# A helical minibinder against an ANR family regulator

The target is an ANR family transcriptional regulator from Limnobaculum, and the sequence used may represent just one of its domains.

Target sequence: MEIISKVETLRQALQVYGELTAYELYQHTGIPTDQIGMLLRHNINNDVVGRGWKGKNRSYRLLPEGERKAKKPRTEKDYQNAVSVLSKTVERLFPDIAAQAVEREKAADYDNAVPLWLQAKGLAALDINIEYCHHRAQFCMAALDRGWSRQEGGV

The binding site is largely helical and mixes hydrophobic side chains with charged and polar ones. An 86-residue minibinder meets it mainly through its second and third helices.

Starting binder: SLIAELREELLDDPDNIEEKVEKVLEKLVSQFKKKVSSSGASGATVAKELAKLQNEFKKIQIMLIALAKNDGEDADEVLDEVEEVQ

Folding the sequences together gives this model.
């Protein structure tokens, strides 16, 4: 059993028969004419469906993807907002990785703390956090050089 | 791949871009956390897996910037460039 939406039904009719009025869409699909504009609103706003006129009647047609235009300032803003979602996701990771670095440093496991501090440095957005991670990585590297690392067993 | 699927979805329907991107990011972060939390992974292993995750994030960022500059047709060319970035 195949179930398709009313919107997909309208798009398929436009694909098969080309440009159709609301009444012609009703004739082919059974979908009431007063629903057609609402059902196609998203596709009209996204330039998937174009509007025109057949005589005095409003008509609809599928637009080829090549005729679809992204309005660059608005579209660019939408993509820039999505890039900020990436930045927020990275910001949420920073405290998790930094906490692991702290736990290794507290355990004097400097061999494992160094790479974690360097990774936390790469995740940090604020300069104060970048500098902090850098200094902690340097401390852990110096501690390694001095042989301060605690071995398994804690003696 | 999740990035390739995201690209096709955005080319077909560029509505709700933030939500679509967030969904992919949540999957990637979940995969990362599962891998490092369940194993009690060493610091070196966590750093390695984080670098892989950051590379995936960079691929998505480059794809989004390219889509912002070009509508549709150039996205395939830009994705080829993203796949070359490690």
């Amino acid at each position: 059993m195949e179930i398709i939406s009313k919107v997909e039904t309208l798009r398929q009719a436009l694909q098969v028969y080309g440009e159709l009025t609301a009444y012609e869409l009703y004739q082919h699909t059974g979908i009431p004419t007063d629903q057609i504009g609402m059902l196609l609103r998203h596709n009209i706003n996204n330039d998937v469906v174009g509007r025109g006129w057949k005589g005095k009647n409003r008509s609809y047609r599928l637009l080829p993807e090549g005729e679809r235009k992204a309005k660059k300032p608005r579209t660019e803003k939408d993509y820039q907002n999505a890039v900020s979602v990436l930045s927020k996701t990275v910001e949420r990771l920073f405290p998790d990785i930094a906490a692991q670095a702290v736990e290794r440093e507290k355990a004097a496991d400097y061999d494992n703390a160094v790479p974690l501090w360097l990774q936390a440095k790469g995740l940090a957005a604020l300069d104060i956090n970048i500098e902090y991670c850098h200094h902690r990585a340097q401390f852990c590297m110096a501690a390694l050089d001095r042989g301060w690392s605690r071995q398994e067993g804690g003696v | 791949s999740l990035i390739a699927e995201l690209r096709e979805e955005l080319l077909d329907d560029p509505d709700n871009i933030e939500e679509k991107v967030e969904k992919v990011l949540e999957k990637l972060v979940s995969q990362f956390k599962k891998k490092v939390s369940s194993s009690g992974a060493s610091g070196a292993t966590v750093a390695k897996e984080l670098a892989k995750l950051q590379n995936e994030f960079k691929k998505i960022q480059i794809m989004l910037i390219a889509l912002a500059k070009n509508d549709g047709e150039d996205a395939d060319e830009v994705l080829d460039e993203v796949e070359e970035v490690q």

All structures and outcomes here come from calculation, with no affinity measured. Each candidate carries several mutations and is compared with the baseline, the best design up to that point. Mutations always refer to the binder.

## The third helix and its neighbors

A47P + F57Y + K69Q decreases predicted affinity. In the baseline, binder Ala47 lies against target Pro115 and Gln119, binder Phe57 covers target Leu86, Thr89 and Val90, and binder Lys69 has no stable partner. The candidate cannot be placed reliably. Proline may disturb the helix, or the tyrosine hydroxyl may be hard to bury.

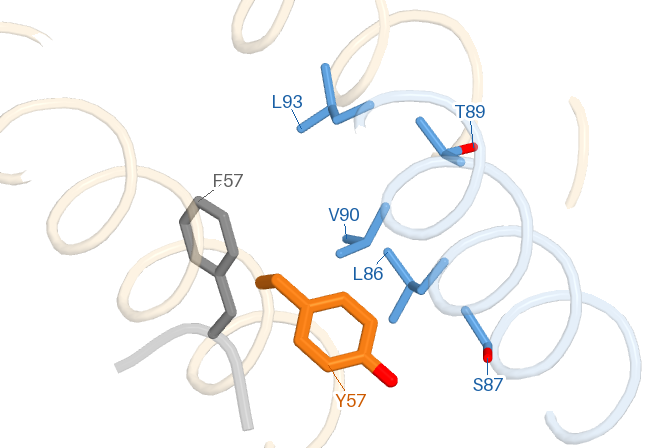
F57Y near target Leu86, Thr89, Val90 and Leu93, with the old side chain gray, the new one orange and target residues blue. Each close-up shows one of several predicted models, with close polar atoms joined by dashes; the text goes by what most predictions agree on, which may be fewer bonds.

The calculation disfavors A41V + L64F + L67I. Binder Ala41 normally hydrogen-bonds through its backbone to target Arg104, while binder Leu64 and Leu67 share target Tyr79, with Leu64 also reaching Ala82 and Val83. No dependable binding mode emerges, so crowding by the phenylalanine is only a possibility.

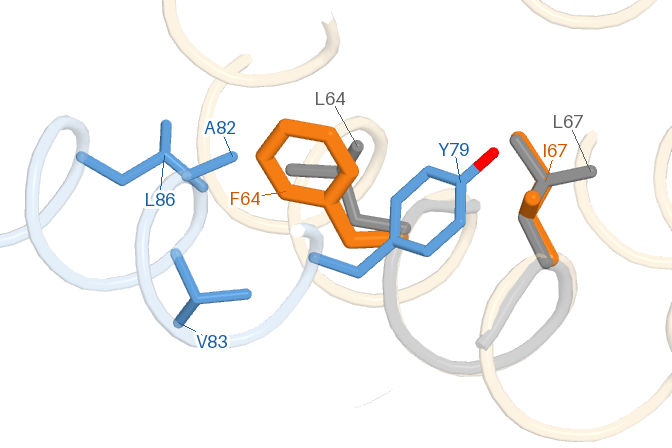
L64F + L67I, laid onto the earlier design's pose, near target Tyr79, Ala82, Val83 and Leu86.

With D13N + V46I + L67W, predicted affinity increases. Binder Ile46 keeps valine's contact with target Leu116, and binder Asn13 gives up a marginal approach to target His42. The tryptophan retains target Tyr79 and gains a backbone hydrogen bond with Arg74. The binder also shifts, forming salt bridges to target Arg58 and bringing its Asp76 against target Arg41. The gain may lie in this repositioning as much as in any one side chain. This candidate becomes the baseline.

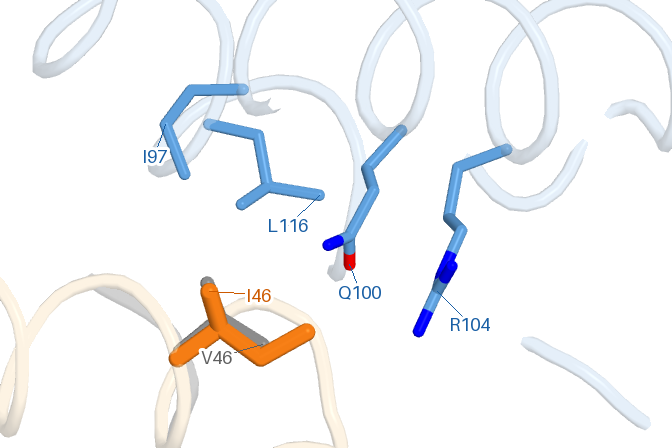
V46I, with the old binder laid onto the new pose, near target Ile97, Gln100, Arg104 and Leu116.

L25Y + G43A + A68K is strongly disfavored by the calculation. The baseline sets binder Leu25 against target Val85, Leu86 and Thr89, Gly43 in a backbone hydrogen bond with target Asn112, and Ala68 beside target Glu76 and Tyr79. Every mutation adds bulk at an occupied spot, which may explain why the candidate finds no reliable placement.

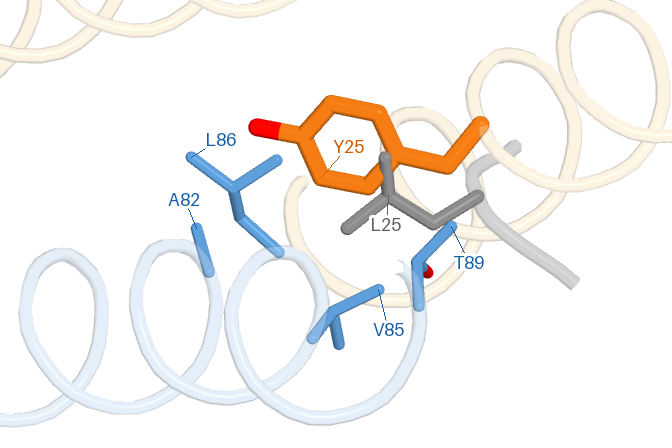
L25Y near target Ala82, Val85, Leu86 and Thr89.

## The hydrophobic center and its polar rim

Predicted affinity decreases for Q54S + F57I + D76E. Serine loses glutamine's contact with target Leu123. Binder Phe57 spans target Leu86, Thr89, Val90 and Leu93, whereas isoleucine reaches only Leu86. As the binder shifts, its Glu76 also fails to keep the salt bridge to target Arg41, despite having aspartate's charge. Both packing and charge pairing appear to suffer.

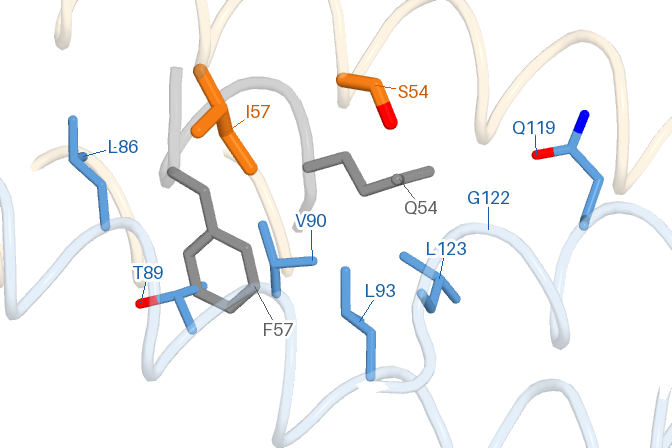
F57I + Q54S near target Leu86, Thr89, Val90, Leu93 and Leu123.

V21F + S42N + D76P brings a large decrease in predicted affinity, and the complex is too uncertain to interpret. In the baseline, binder Val21 meets target Ala82, binder Ser42 skirts target Arg104 and Asn112, and binder Asp76 pairs with target Arg41. Phenylalanine may overfill the space beside Ala82, while proline removes a charge and could strain the fourth helix.

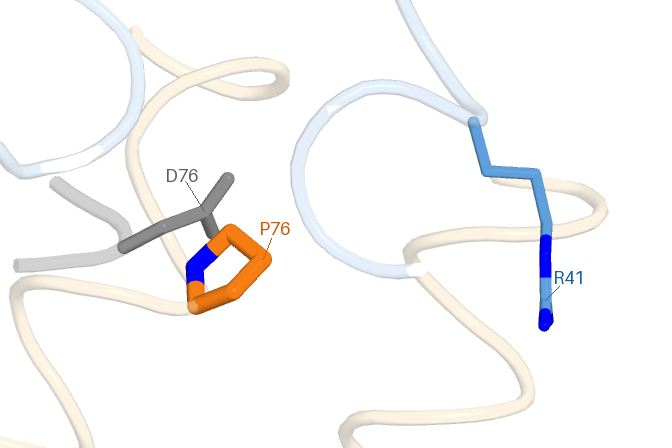
D76P near target Arg41.

For E22K + A41P + L64V, predicted affinity decreases sharply. Binder Lys22 still lies against target Val85, and Pro41 preserves the backbone bond to target Arg104. The shorter Val64 keeps target Tyr79 and Ala82 but no longer reaches Val83. The binder moves and loses the salt bridges from its Asp12 to target Arg58 and its Asp76 to target Arg41, so the penalty may extend well beyond the mutated sites.

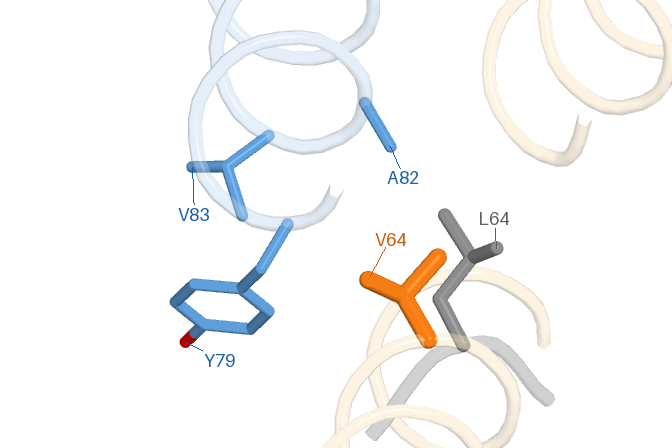
L64V near target Tyr79, Ala82 and Val83.

## The surface around target Tyr79 and Ala82

E18S + L25V + A68K is favored by the calculation. Binder Ser18 keeps glutamate's contact with target Asn81 and adds a hydrogen bond to the backbone of Ala82. Binder Val25 retains target Val85 and Thr89 while releasing Leu86, which binder Ile60 now meets. Binder Lys68 extends alanine's footprint on target Glu76 and Tyr79 to Thr75. Smaller side chains may let the second helix seat better, and A68K, seen earlier in a disfavored combination, is evidently tolerated here. These mutations pass into the baseline.

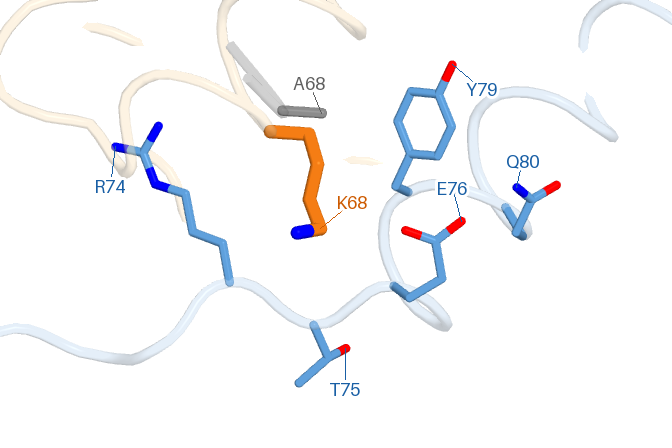
A68K near target Arg74, Thr75, Glu76, Tyr79 and Gln80.

N16E + I65A + E73D leaves predicted affinity essentially unchanged. Binder position 16 has no lasting partner in either form, and position 65 only grazes target Tyr79. Shortening binder Glu73 exchanges a salt bridge to target Arg11 for a faint contact with His42, suggesting that this bridge contributes little. The baseline stands.

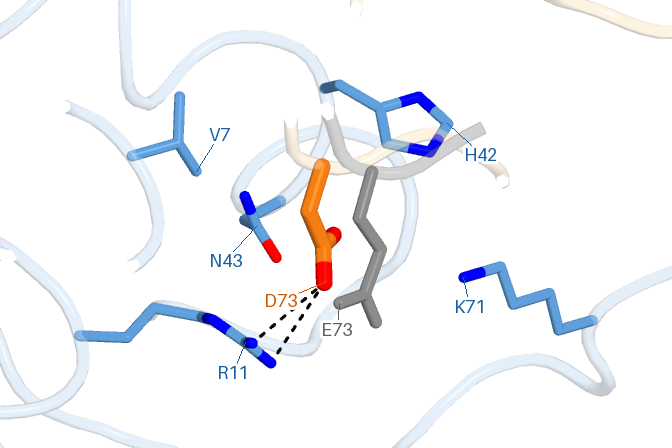
E73D near target Val7, Arg11, His42, Asn43 and Lys71.

## The patch around target Gln119 and Leu123

The calculation disfavors L50F + Q54Y + A75M. Binder Phe50 meets the same target residues as leucine, namely Ile97, Gln119 and Leu123. Tyr54, however, loses target Leu123, and Met75 loses a slight contact with target Arg74. Although some contacts form elsewhere, the backbone bonds from binder Ala41 and Gly43 to target Arg104 and Asn112 disappear. The added rings may keep this end of the helix from settling.

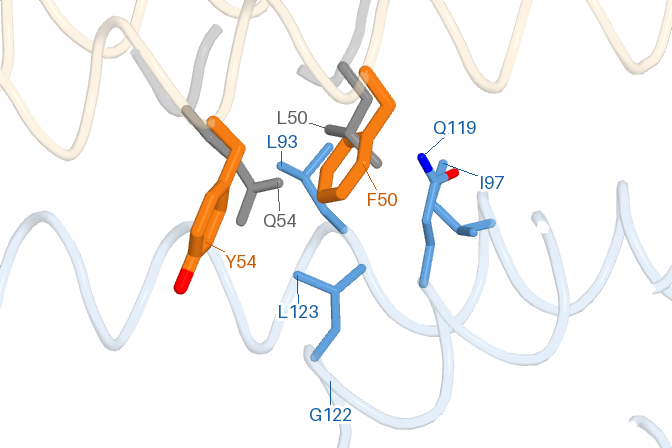
L50F + Q54Y near target Leu93, Ile97, Gln119, Gly122 and Leu123.

Predicted affinity also decreases with V29A + L50P + E77R. Binder position 29 remains marginal beside target Thr89, and Arg77 loses glutamate's hydrogen bond to the backbone of target Lys6. Pro50 abandons target Ile97 and Leu123, lying against Gln119 and Gly122 instead. The binder shifts, and the backbone bonds to target Arg104 and Asn112 again break, consistent with proline distorting the helix.

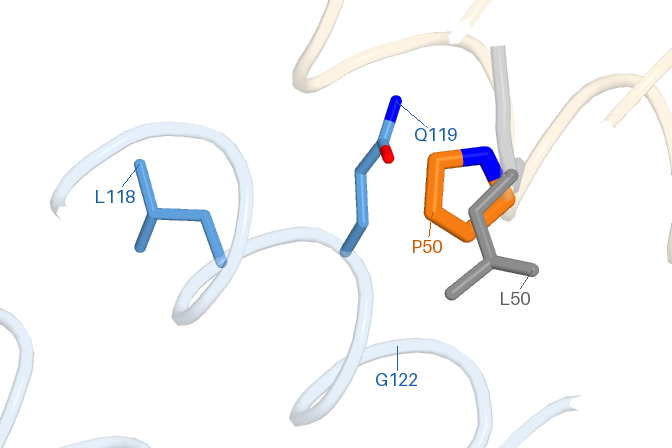
L50P, with the old binder laid onto the new pose, near target Leu118, Gln119 and Gly122.

## Charged edges and the packing between them

D15Q + K33F + L64G decreases predicted affinity by a wide margin. Neutralizing binder Asp15 removes its salt bridge to target Lys72, while Phe33 finds target Leu93 where lysine had no steady partner. Glycine gives up leucine's packing with target Tyr79, Ala82 and Val83, leaving only a trace of contact with Tyr79. The vacated space and glycine's poor helix propensity are plausible causes.

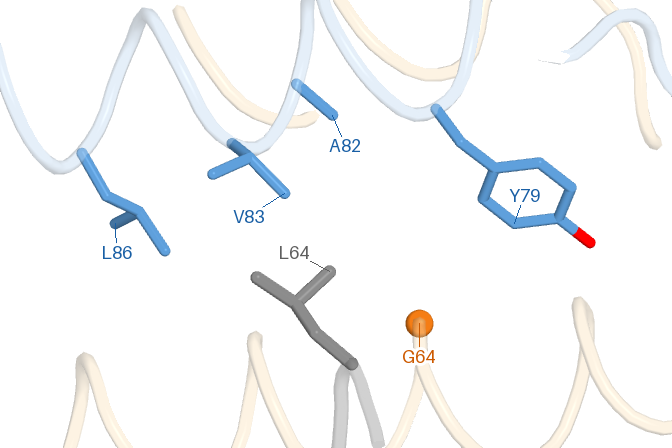
L64G near target Tyr79, Ala82, Val83 and Leu86.

D12H + D15E + A47S is disfavored by the calculation. Binder His12 still hydrogen-bonds to target Asn45 but loses aspartate's salt bridge to Arg41, whereas Glu15 preserves the bridge to target Lys72. Ser47 trades alanine's packing against target Pro115 and Gln119 for hydrogen bonding with Gln119. Binder Leu50 loses target Leu123, and the backbone bonds to target Arg104 and Asn112 vanish. The new polar contacts apparently do not compensate.

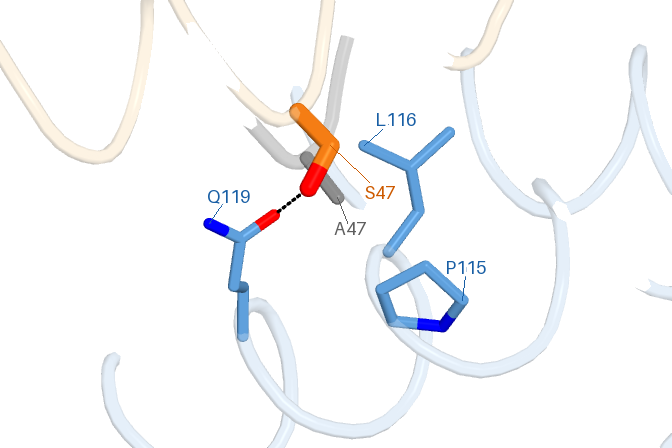
A47S near target Pro115, Leu116 and Gln119.

A steep decrease in predicted affinity follows D12L + V25F + D76I. Binder Leu12 loses the polar links to target Arg41 and Asn45, and Ile76 loses aspartate's contact with target Leu39. Phe25 meets target Val85 and Leu86 instead of Val85 and Thr89. Meanwhile, binder Val21, Ile60 and Leu64 part from target Val85, Leu86 and Val83, respectively. The ring may wedge the surfaces apart, a reading that also fits the earlier tyrosine at this position.

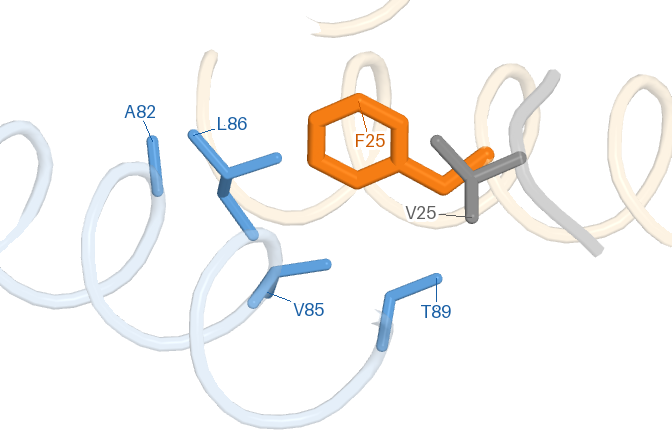
V25F near target Ala82, Val85, Leu86 and Thr89.

With K33H + I46M + I60V, predicted affinity decreases. Binder His33 comes just within reach of target Asp96, Met46 adds target Gln100 to the existing Leu116 contact, and Val60 still meets target Leu86. Salt bridges even form elsewhere, so the contacts do not explain this result.

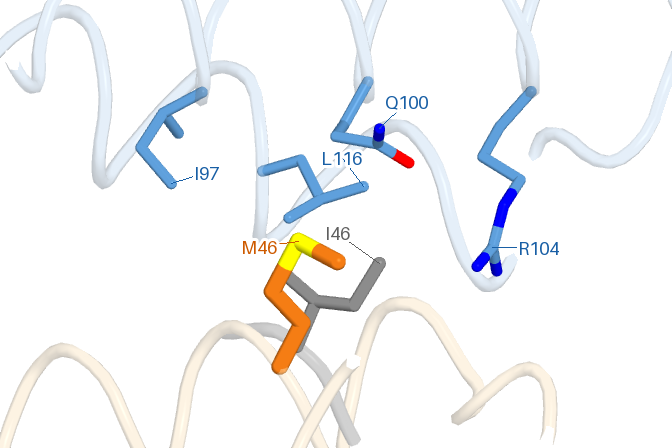
I46M near target Ile97, Gln100, Arg104 and Leu116.

## The target loop around Arg74

D15E + S18E + W67L makes no appreciable difference to predicted affinity. Binder Glu15 loses target Lys72, and Glu18 keeps target Asn81 but gives up Ala82. Leu67 loses the backbone bond to target Arg74 and the contact with Asp78, yet still meets Arg74 and Tyr79 and gains Arg41. The binder shifts, allowing its Leu10 and Pro14 to form backbone bonds with target Arg74, which may offset the losses. The baseline is retained, though its serine and tryptophan appear replaceable.

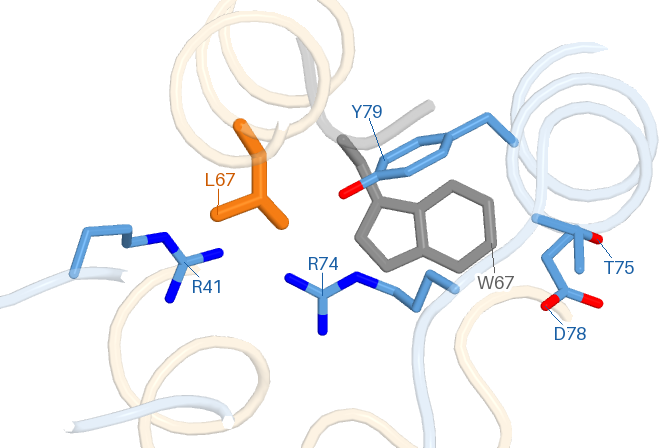
W67L near target Arg41, Arg74, Thr75, Asp78 and Tyr79.

The calculation favors Q54M + D71Q + E73D. Binder Met54 keeps target Leu123 and also reaches Val90, its flexible, nonpolar chain suiting that hydrophobic surface. Binder Gln71 lies against target Arg74 and hydrogen-bonds to its backbone, where aspartate only brushed the loop. Binder Asp73 pairs with target Lys71 in place of Arg11, and binder Lys68 gains a salt bridge to target Glu76. E73D also appeared in a neutral candidate, so any benefit from it probably depends on its companions. This candidate becomes the baseline.

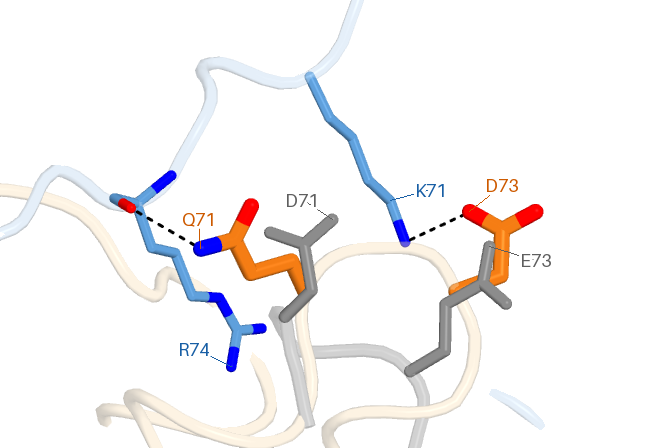
E73D + D71Q, with the old binder laid onto the new pose, near target Lys71 and Arg74.

## The assembled interface

The best design overall combines D13N + E18S + L25V + V46I + Q54M + L67W + A68K + D71Q + E73D. Its predicted affinity is far higher than the starting binder's, and its interface is modeled with confidence.

Final binder: SLIAELREELLDNPDNISEKVEKVVEKLVSQFKKKVSSSGASGATIAKELAKLMNEFKKIQIMLIAWKKNQGDDADEVLDEVEEVQ

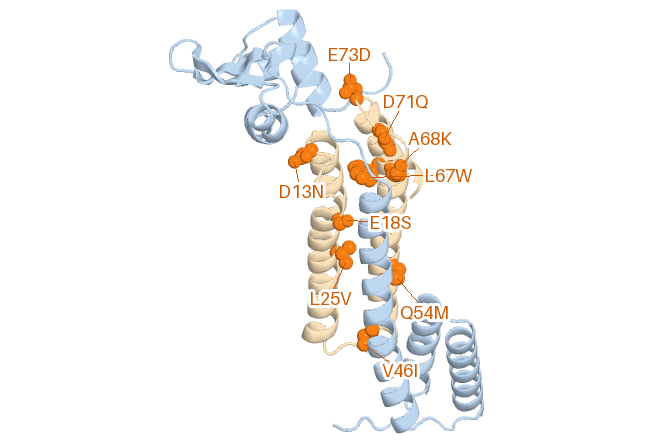
The whole final complex, with the target pale blue, the binder pale orange and side chains that differ from the start as orange spheres.

## What the predictions favor

Because mutations come in groups, preferences at single positions remain inferences. The predictions favor a well-fitted hydrophobic stripe along the binder's third helix: Leu64 against target Tyr79, Ala82 and Val83, Phe57 across target Leu86, Thr89 and Val90, Met54 between target Val90 and Leu123, and Leu50 against target Ile97, Gln119 and Leu123. Binder Ile46 and the small Ala47 continue the stripe over target Leu116 and Pro115. On the second helix, compact aliphatic residues at positions 21 and 25 suit the surface around target Val85.

Polar contacts frame this stripe. At one end, the backbone of binder Ala41 and Gly43 bonds to target Arg104 and Asn112. At the other, the favored design sets Gln71 against target Arg74, Asp73 against target Lys71, and Lys68 against target Glu76, with tryptophan or leucine at binder position 67 covering target Tyr79.

The calculations argue against prolines within the binder's helices, aromatic rings at positions 21, 25 and 54, and replacing Phe57 or Leu64. They also discourage gaining new contacts at the expense of the existing hydrophobic fit or the backbone bonds beside it.